User: The target is a GNAT family N-acetyltransferase from Zooshikella.

Target sequence: MCIRKIIESDWDSIEQIQAQSYYEVEPEDISVLKSKWVVSPCTCKVFEYDGCVLGYLLAHPWAKKAPPKLHEKITVSEKVCSRLYLHDLAVDQHSRGNGVAHRLVEDLLETALAANVQEIMLVSVQLTTPFWSRYGFKKDNNVAICQSYGPSGCLMRKEM

Starting nanobody, numbered sequentially: QVQLVESGGRLVQTGGSLRLSCAASGDTFSIDIMGWFRQAPGKEREFVAAIDLNDGRTYYADSVAGRFTISRDNAKNTVALQMNSLKPEDTAIYYCAASRLRSNRPGATYWGQGTQVTVSS

Predicted structure:
């Protein structure tokens, strides 16, 4: 079992895993997800076991207070790495119960500490805020979230 | 597609107990967390309790901690909420909810129709 940086050949598996999670919500074009990896390869990882990708995490620097819009590529690198936006975390449906999501989050936190990142932010849904709260993420109700996240999105932030 | 069906809501007296149940059906492989929310008349819907289906961890709102217990039935996508020491302020429509563990996909939460719990003084 291994958490490692994404390589080009992983993207078929990443696309499959994204599609599993969104029966009623349209998945992002894979080129949008790839744009996050291109600008920040060190914060984009897969969980691999026995040659299979079981989950992925995409994060990138983001200087704005509000999260980026869904379905939009990032084409420029944020030069200041004081904040990361956790864009996507997804686990293959056949890997349920193996702790893949927790391990990917722990790897991001270790990477962020090593890089002197000061804050990580993400959008969660209300039901899953307890998962993020165990890692020290707290709701931020003072920042408007783009409509692309829908009405139920919840901005969360963790100070490192 | 996931469908959630709640049951067990009824009128109970203060200090009483009640058990709610929620059964998930459909594509249940897509569910990582299940839980309960409630909405009292004139108030916003609020979190009550959740259980992580992957590792069994449970989470509770402060207002119900120590009184309510969320649990999962064996081999089924069914969760239960055991509600003890009920108070009039627990009166609400209780909604079952289920979601994938994702960071950026609002609207991936499935909701049940709700079940009424009324606690009489």
């Amino acid at each position: 079992m291994c958490i490692r940086k994404i390589i080009e050949s992983d993207w078929d598996s990443i696309e499959q895993i994204q599609a599993q999670s969104y029966y009623e919500v349209e998945p992002e074009d894979i080129s949008v997800l790839k744009s996050k990896w291109v600008v920040s390869p060190c914060t984009c990882k897969v969980f691999e076991y026995d040659g299979c990708v079981l989950g992925y995490l995409l994060a990138h620097p983001w200087a704005k207070k509000a999260p980026p819009k869904l379905h939009e590529k990032i084409t420029v690198s944020e030069k200041v790495c004081s904040r990361l936006y956790l864009h996507d975390l997804a686990v293959d449906q056949h890997s349920r119960g193996n702790g893949v999501a927790h391990r990917l989050v722990e790897d991001l936190l270790e990477t962020a500490l090593a890089a002197n990142v000061q804050e990580i932010m993400l959008v969660s849904v209300q039901l899953t805020t307890p998962f993020w709260s165990r890692y020290g993420f707290k709701k931020d109700n003072n920042v408007a979230i783009c409509q692309s996240y829908g009405p139920s999105g919840c901005l969360m932030r963790k100070e490192m | 597609q996931v469908q959630l069906v709640e049951s067990g809501g009824r009128l109970v007296q203060t200090g009483g107990s009640l058990r709610l149940s929620c059964a998930a059906s459909g594509d249940t492989f897509s569910i990582d967390i299940m839980g309960w929310f409630r909405q009292a008349p004139g108030k916003e819907r609020e979190f009550v309790a959740a259980i992580d289906l992957n590792d069994g961890r449970t989470y509770y709102a402060d207002s119900v901690a120590g009184r309510f217990t969320i649990s999962r039935d064996n081999a089924k996508n069914t969760v239960a909420l055991q509600m003890n020491s009920l108070k009039p302020e627990d009166t609400a429509i209780y909604y079952c909810a289920a979601s994938r563990l994702r960071s950026n996909r609002p609207g991936a939460t499935y909701w049940g129709q709700g079940t009424q719990v009324t606690v009489s003084s």

Expert: All structures and binding effects discussed here are computed predictions, not experimental measurements.

User: Binder G35, in CDR1, grazes target L127. Is G35->M predicted to engage the target more strongly?

Expert: No, much less strongly, and the variant has no reliable pose. There may be no room for methionine here.

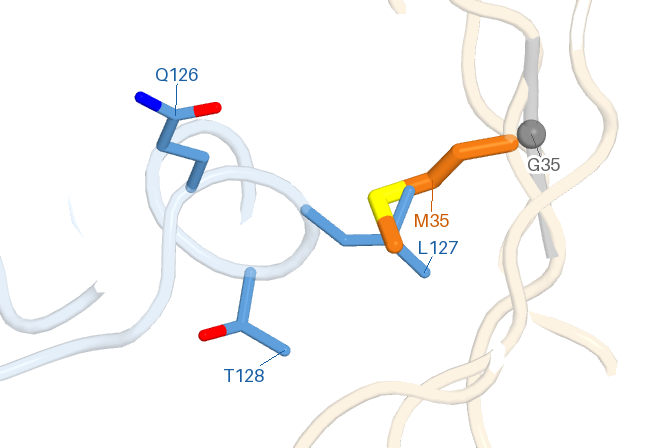
G35->M overlaid on the parent's pose near target Q126, L127 and T128, with the old residue gray, the new one orange and target residues blue. Only one of the repeated predictions is pictured each time, with dashes for its possible hydrogen bonds; a bond that most other predictions lack is treated as absent in the text.

User: Binder A50, in CDR2, also brushes target L127. Is A50->D a predicted gain-of-affinity substitution?

Expert: No, it reduces predicted affinity and leaves the pose uncertain. A charge is probably costly beside this hydrophobic patch.

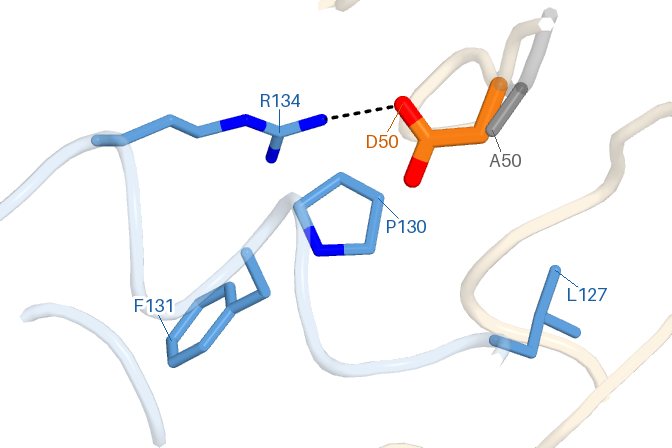
A50->D near target L127, P130, F131 and R134.

User: Binder S99, in CDR3, rests against target L127. How does S99->F rate: helps, hurts or neutral?

Expert: It hurts predicted binding, and no dependable pose emerges. Phenylalanine suits leucine chemically, but may be too bulky here.

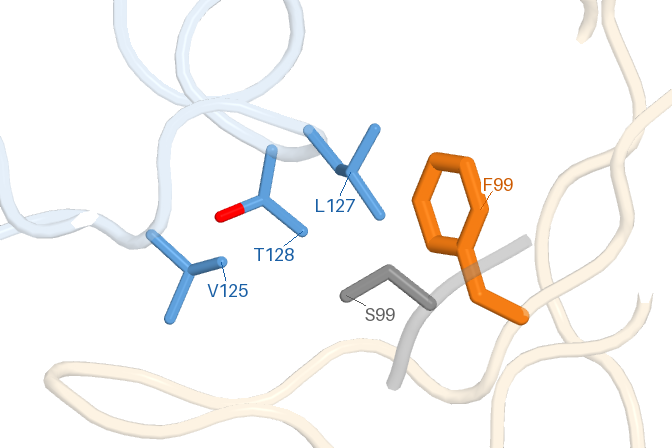
S99->F near target V125, L127 and T128.

User: In the binder's CDR3, R102 forms a salt bridge with target D88, hydrogen-bonds to Y56 and touches A90. Binder R105 hydrogen-bonds to target Q18, and binder P106 lies against target V123, Y149 and G153. Does R102->L + R105->G + P106->L show enhanced predicted affinity over the parent sequence?

Expert: Yes, enhanced, and this becomes the parent sequence. L102 keeps target A90, G105 makes a backbone hydrogen bond with target V123, and L106 meets target Y22, E28 and L70. Binder A97 loses its packing on target L127, and binder N104 loses target L70 and one hydrogen bond to H87. The loop may settle in better, but no single substitution can take the credit.

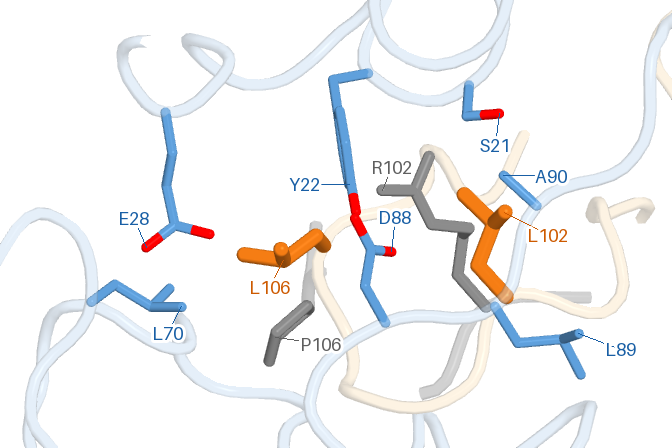
R102->L and P106->L near target S21, Y22, E28, L70, D88, L89 and A90.

User: Binder A97, in CDR3, now only skims target L127. Is the A97->L variant a stronger binder in the predictions?

Expert: No, far weaker, with no trustworthy pose. The space beside target L127 probably cannot take a larger side chain.

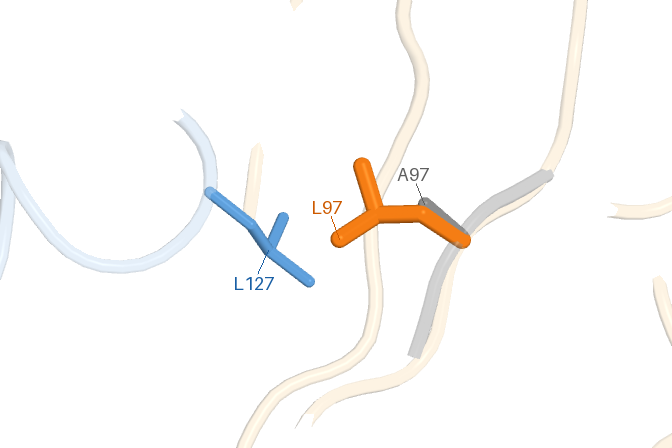
A97->L overlaid on the parent's pose near target L127.

User: Binder L53, in CDR2, has no consistent target contact. Is the modelled interaction likely to be reinforced by L53->W?

Expert: Yes, likely reinforced, so W53 joins the parent sequence. It makes no consistent contact either, but binder Y59 gains target R134, binder L101 gains target L89, and binder N104 hydrogen-bonds to target Y22. The effect may be indirect, through loop positioning.

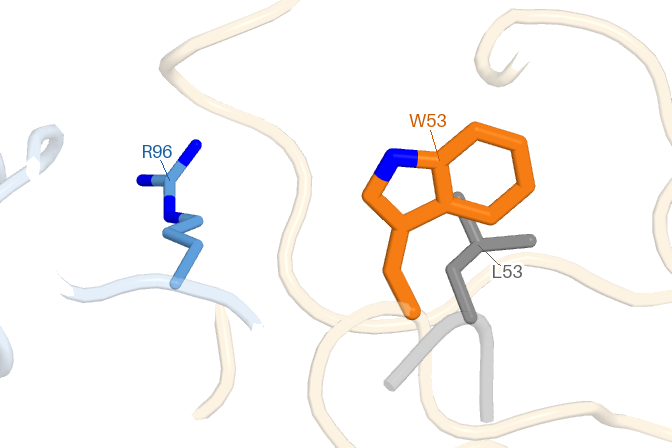
L53->W near target R96.

User: Back at binder A97, with its faint contact to target L127, will A97->M give stronger predicted engagement?

Expert: No, much weaker, again without a reliable pose. Flexible methionine fares like branched leucine, which points to size as the problem.

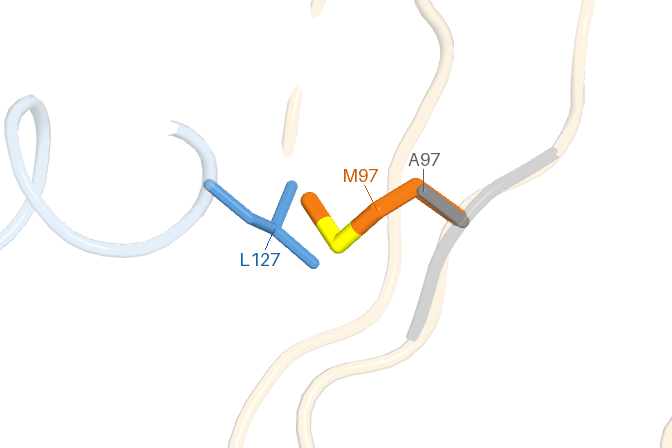
A97->M overlaid on the parent's pose near target L127.

User: Binder L102 currently lies against target S21 and Y22. Is the reversion L102->R expected to gain affinity?

Expert: No, predicted affinity is essentially unchanged, and L102 stays. Arginine restores the salt bridge with target D88 and touches A90. Binder N104 gains a hydrogen bond to target D88, while it and binder L106 both lose target Y22. These trades appear to cancel.

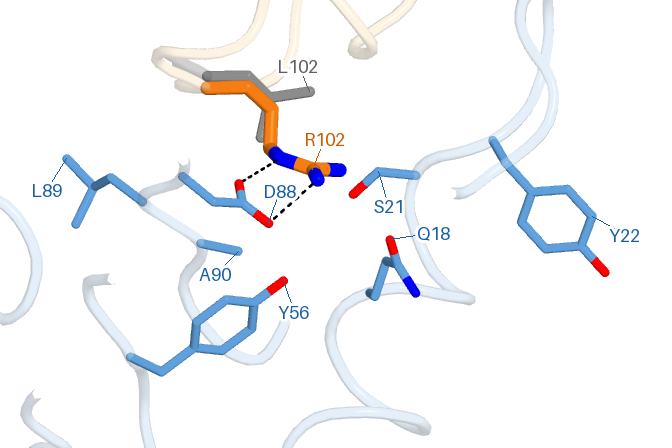
L102->R near target Q18, S21, Y22, Y56, D88, L89 and A90.

User: Binder Y59, in CDR2, covers target P130, F131 and R134. Does Y59->L help, hurt or do neither?

Expert: It hurts predicted binding badly, and the pose becomes uncertain. Leucine probably cannot replace a broad, flat ring across this helix surface.

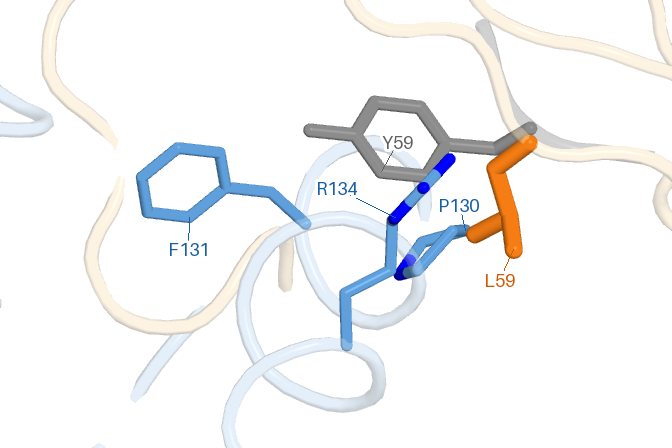
Y59->L overlaid on the parent's pose near target P130, F131 and R134.

User: Binder L101, in CDR3, sits among target L89, T128, F131 and W132. Does the L101->Y variant show enhanced computed affinity?

Expert: Yes, greatly enhanced, and it becomes the parent sequence. Y101 contacts target L89, A101, F131 and W132, and its backbone hydrogen-bonds to target T128 and W132. The pose shifts, bringing binder I33 onto target T128 and F131, and binder L102 onto target D88 and off Y22. Binder S99 loses target L127, and binder S103 loses its bond to the target's H87 backbone. The ring probably fills this partly aromatic pocket better than leucine does.

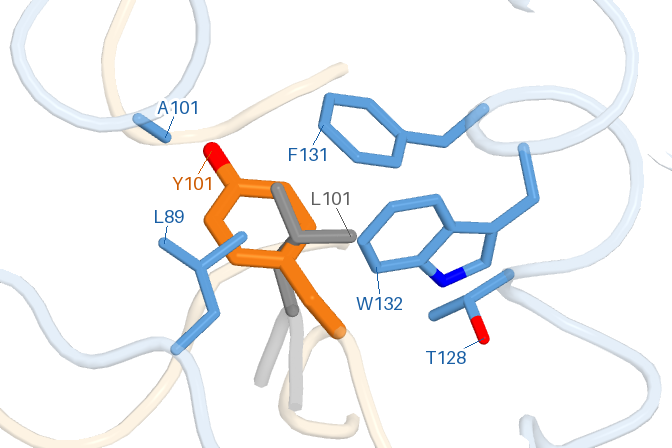
L101->Y near target L89, A101, T128, F131 and W132.

User: Binder S103, in CDR3, touches target V123, pairs with its backbone, and hydrogen-bonds to the backbone of target Y149. Is the S103->G variant predicted to be a stronger binder?

Expert: No, about equivalent, so S103 remains. Glycine keeps only the backbone bond to target V123, while binder N104 gains hydrogen bonds to target D88 and the H87 backbone. The serine side chain seems dispensable, perhaps because its neighbor compensates.

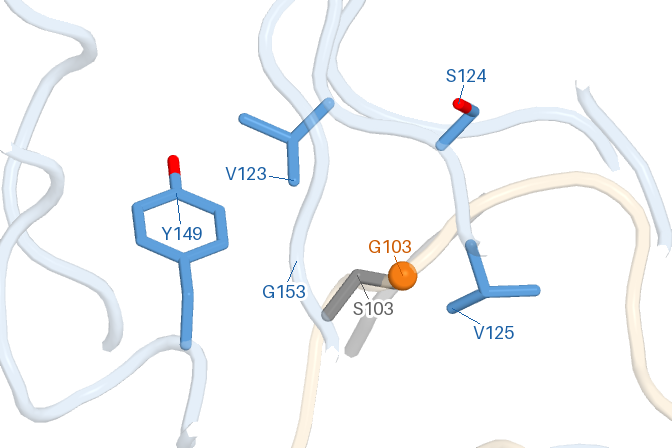
S103->G near target V123, S124, V125, Y149 and G153.

User: Binder G105 lightly touches target L70, S148, Y149 and G150. Is G105->E likely to reinforce the modelled interaction?

Expert: No, it likely undermines it severely, leaving no dependable pose. Glutamate adds bulk and charge, and may restrict a turn that glycine allows.

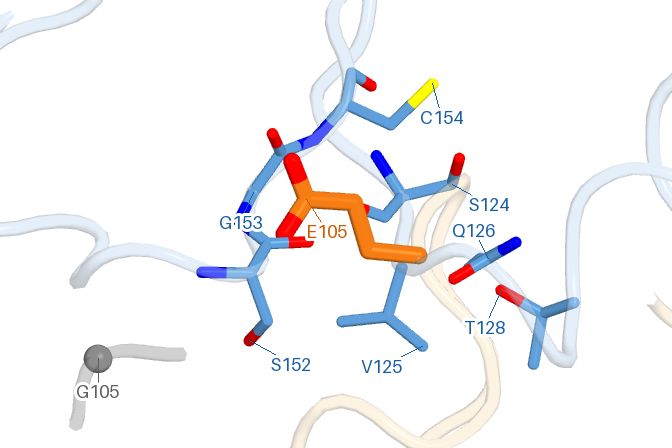
G105->E overlaid on the parent's pose near target S124, V125, Q126, T128, S152, G153 and C154.

User: Binder T109, in CDR3, just reaches target V125 and S152. Will T109->Y let the binder engage more strongly in the predictions?

Expert: No, far less strongly. Tyrosine does settle against both target residues, so the contacts do not explain the loss.

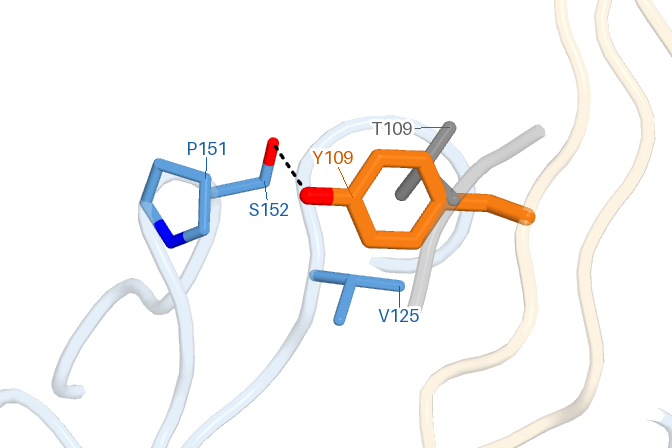
T109->Y near target V125, P151 and S152.

User: Binder I33, in CDR1, nestles against target L127, T128 and F131. Is I33->F a predicted gain in affinity?

Expert: No, predicted affinity drops sharply. Phenylalanine keeps all three partners, binder S99 regains target L127, and binder L106 reaches target Y23. However, binder Y101 loses target W132, so the larger ring may disturb how that tyrosine sits.

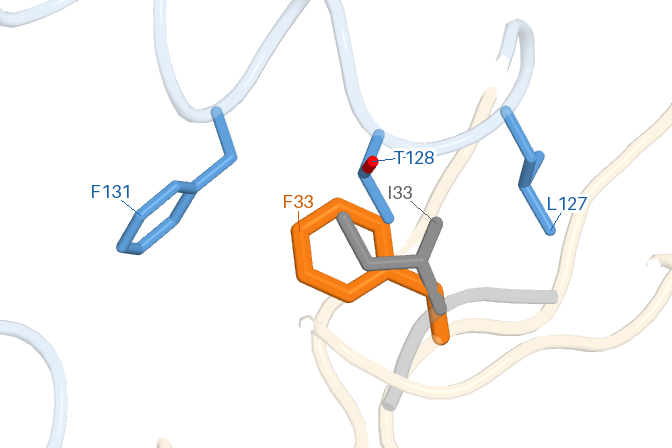
I33->F near target L127, T128 and F131.

User: Binder S30, in CDR1, contacts target S21 and Y22. Binder Y101 occupies the pocket of target L89, A101, F131 and W132, with backbone bonds to T128 and W132. Binder G107, in CDR3, grazes target Y22 and E24. How does S30->A + Y101->W + G107->Y rate?

Expert: It hurts predicted binding greatly, and no reliable pose is found. Either larger ring could crowd the interface, but the three effects cannot be separated.

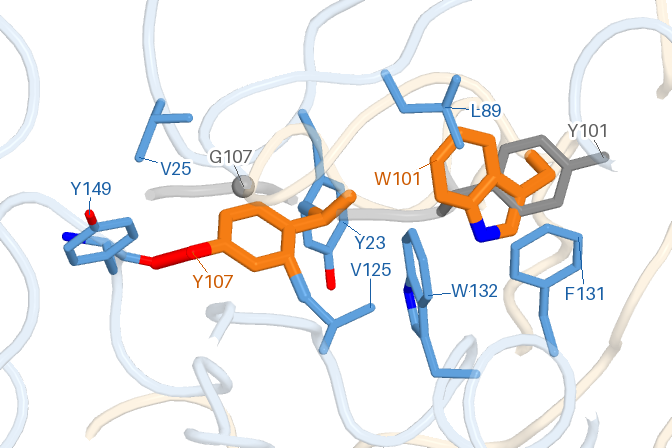
Y101->W and G107->Y near target Y23, V25, L89, V125, F131, W132 and Y149.

User: Which design is best overall, and what does this target want from a binder?

Expert: The best carries L53->W + L101->Y + R102->L + R105->G + P106->L. It is predicted to bind far better than the starting nanobody, with a confidently modelled interface.

Final sequence: QVQLVESGGRLVQTGGSLRLSCAASGDTFSIDIMGWFRQAPGKEREFVAAIDWNDGRTYYADSVAGRFTISRDNAKNTVALQMNSLKPEDTAIYYCAASRYLSNGLGATYWGQGTQVTVSS

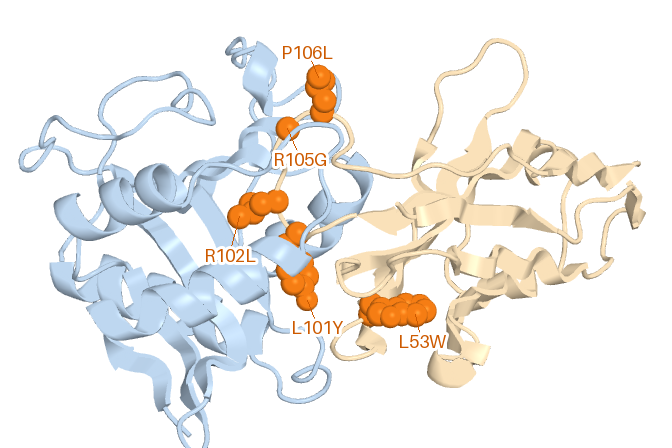
The whole final complex, with the target pale blue, the binder pale orange and side chains that differ from the start as orange spheres.

The predictions favor tyrosine at binder position 101, in the pocket formed by target L89, A101, F131 and W132. Beside it, they favor binder I33 over phenylalanine against target L127, T128 and F131, and aromatic binder Y59 across target P130, F131 and R134. Tryptophan is preferred to leucine at binder position 53, and in the final model it rests on target R96.

In CDR3, binder position 103 pairs with the backbone of target V123 as either serine or glycine. Position 102 accepted leucine or arginine before Y101 arrived, so a salt bridge to target D88 looks optional. Glycine is favored over glutamate at binder position 105, while L106 was only tested alongside other substitutions.

The predictions argue against bulk at binder G35, A97, S99 and T109, and against aspartate at A50. Around target L127 especially, a light contact does not appear to mean there is space to fill.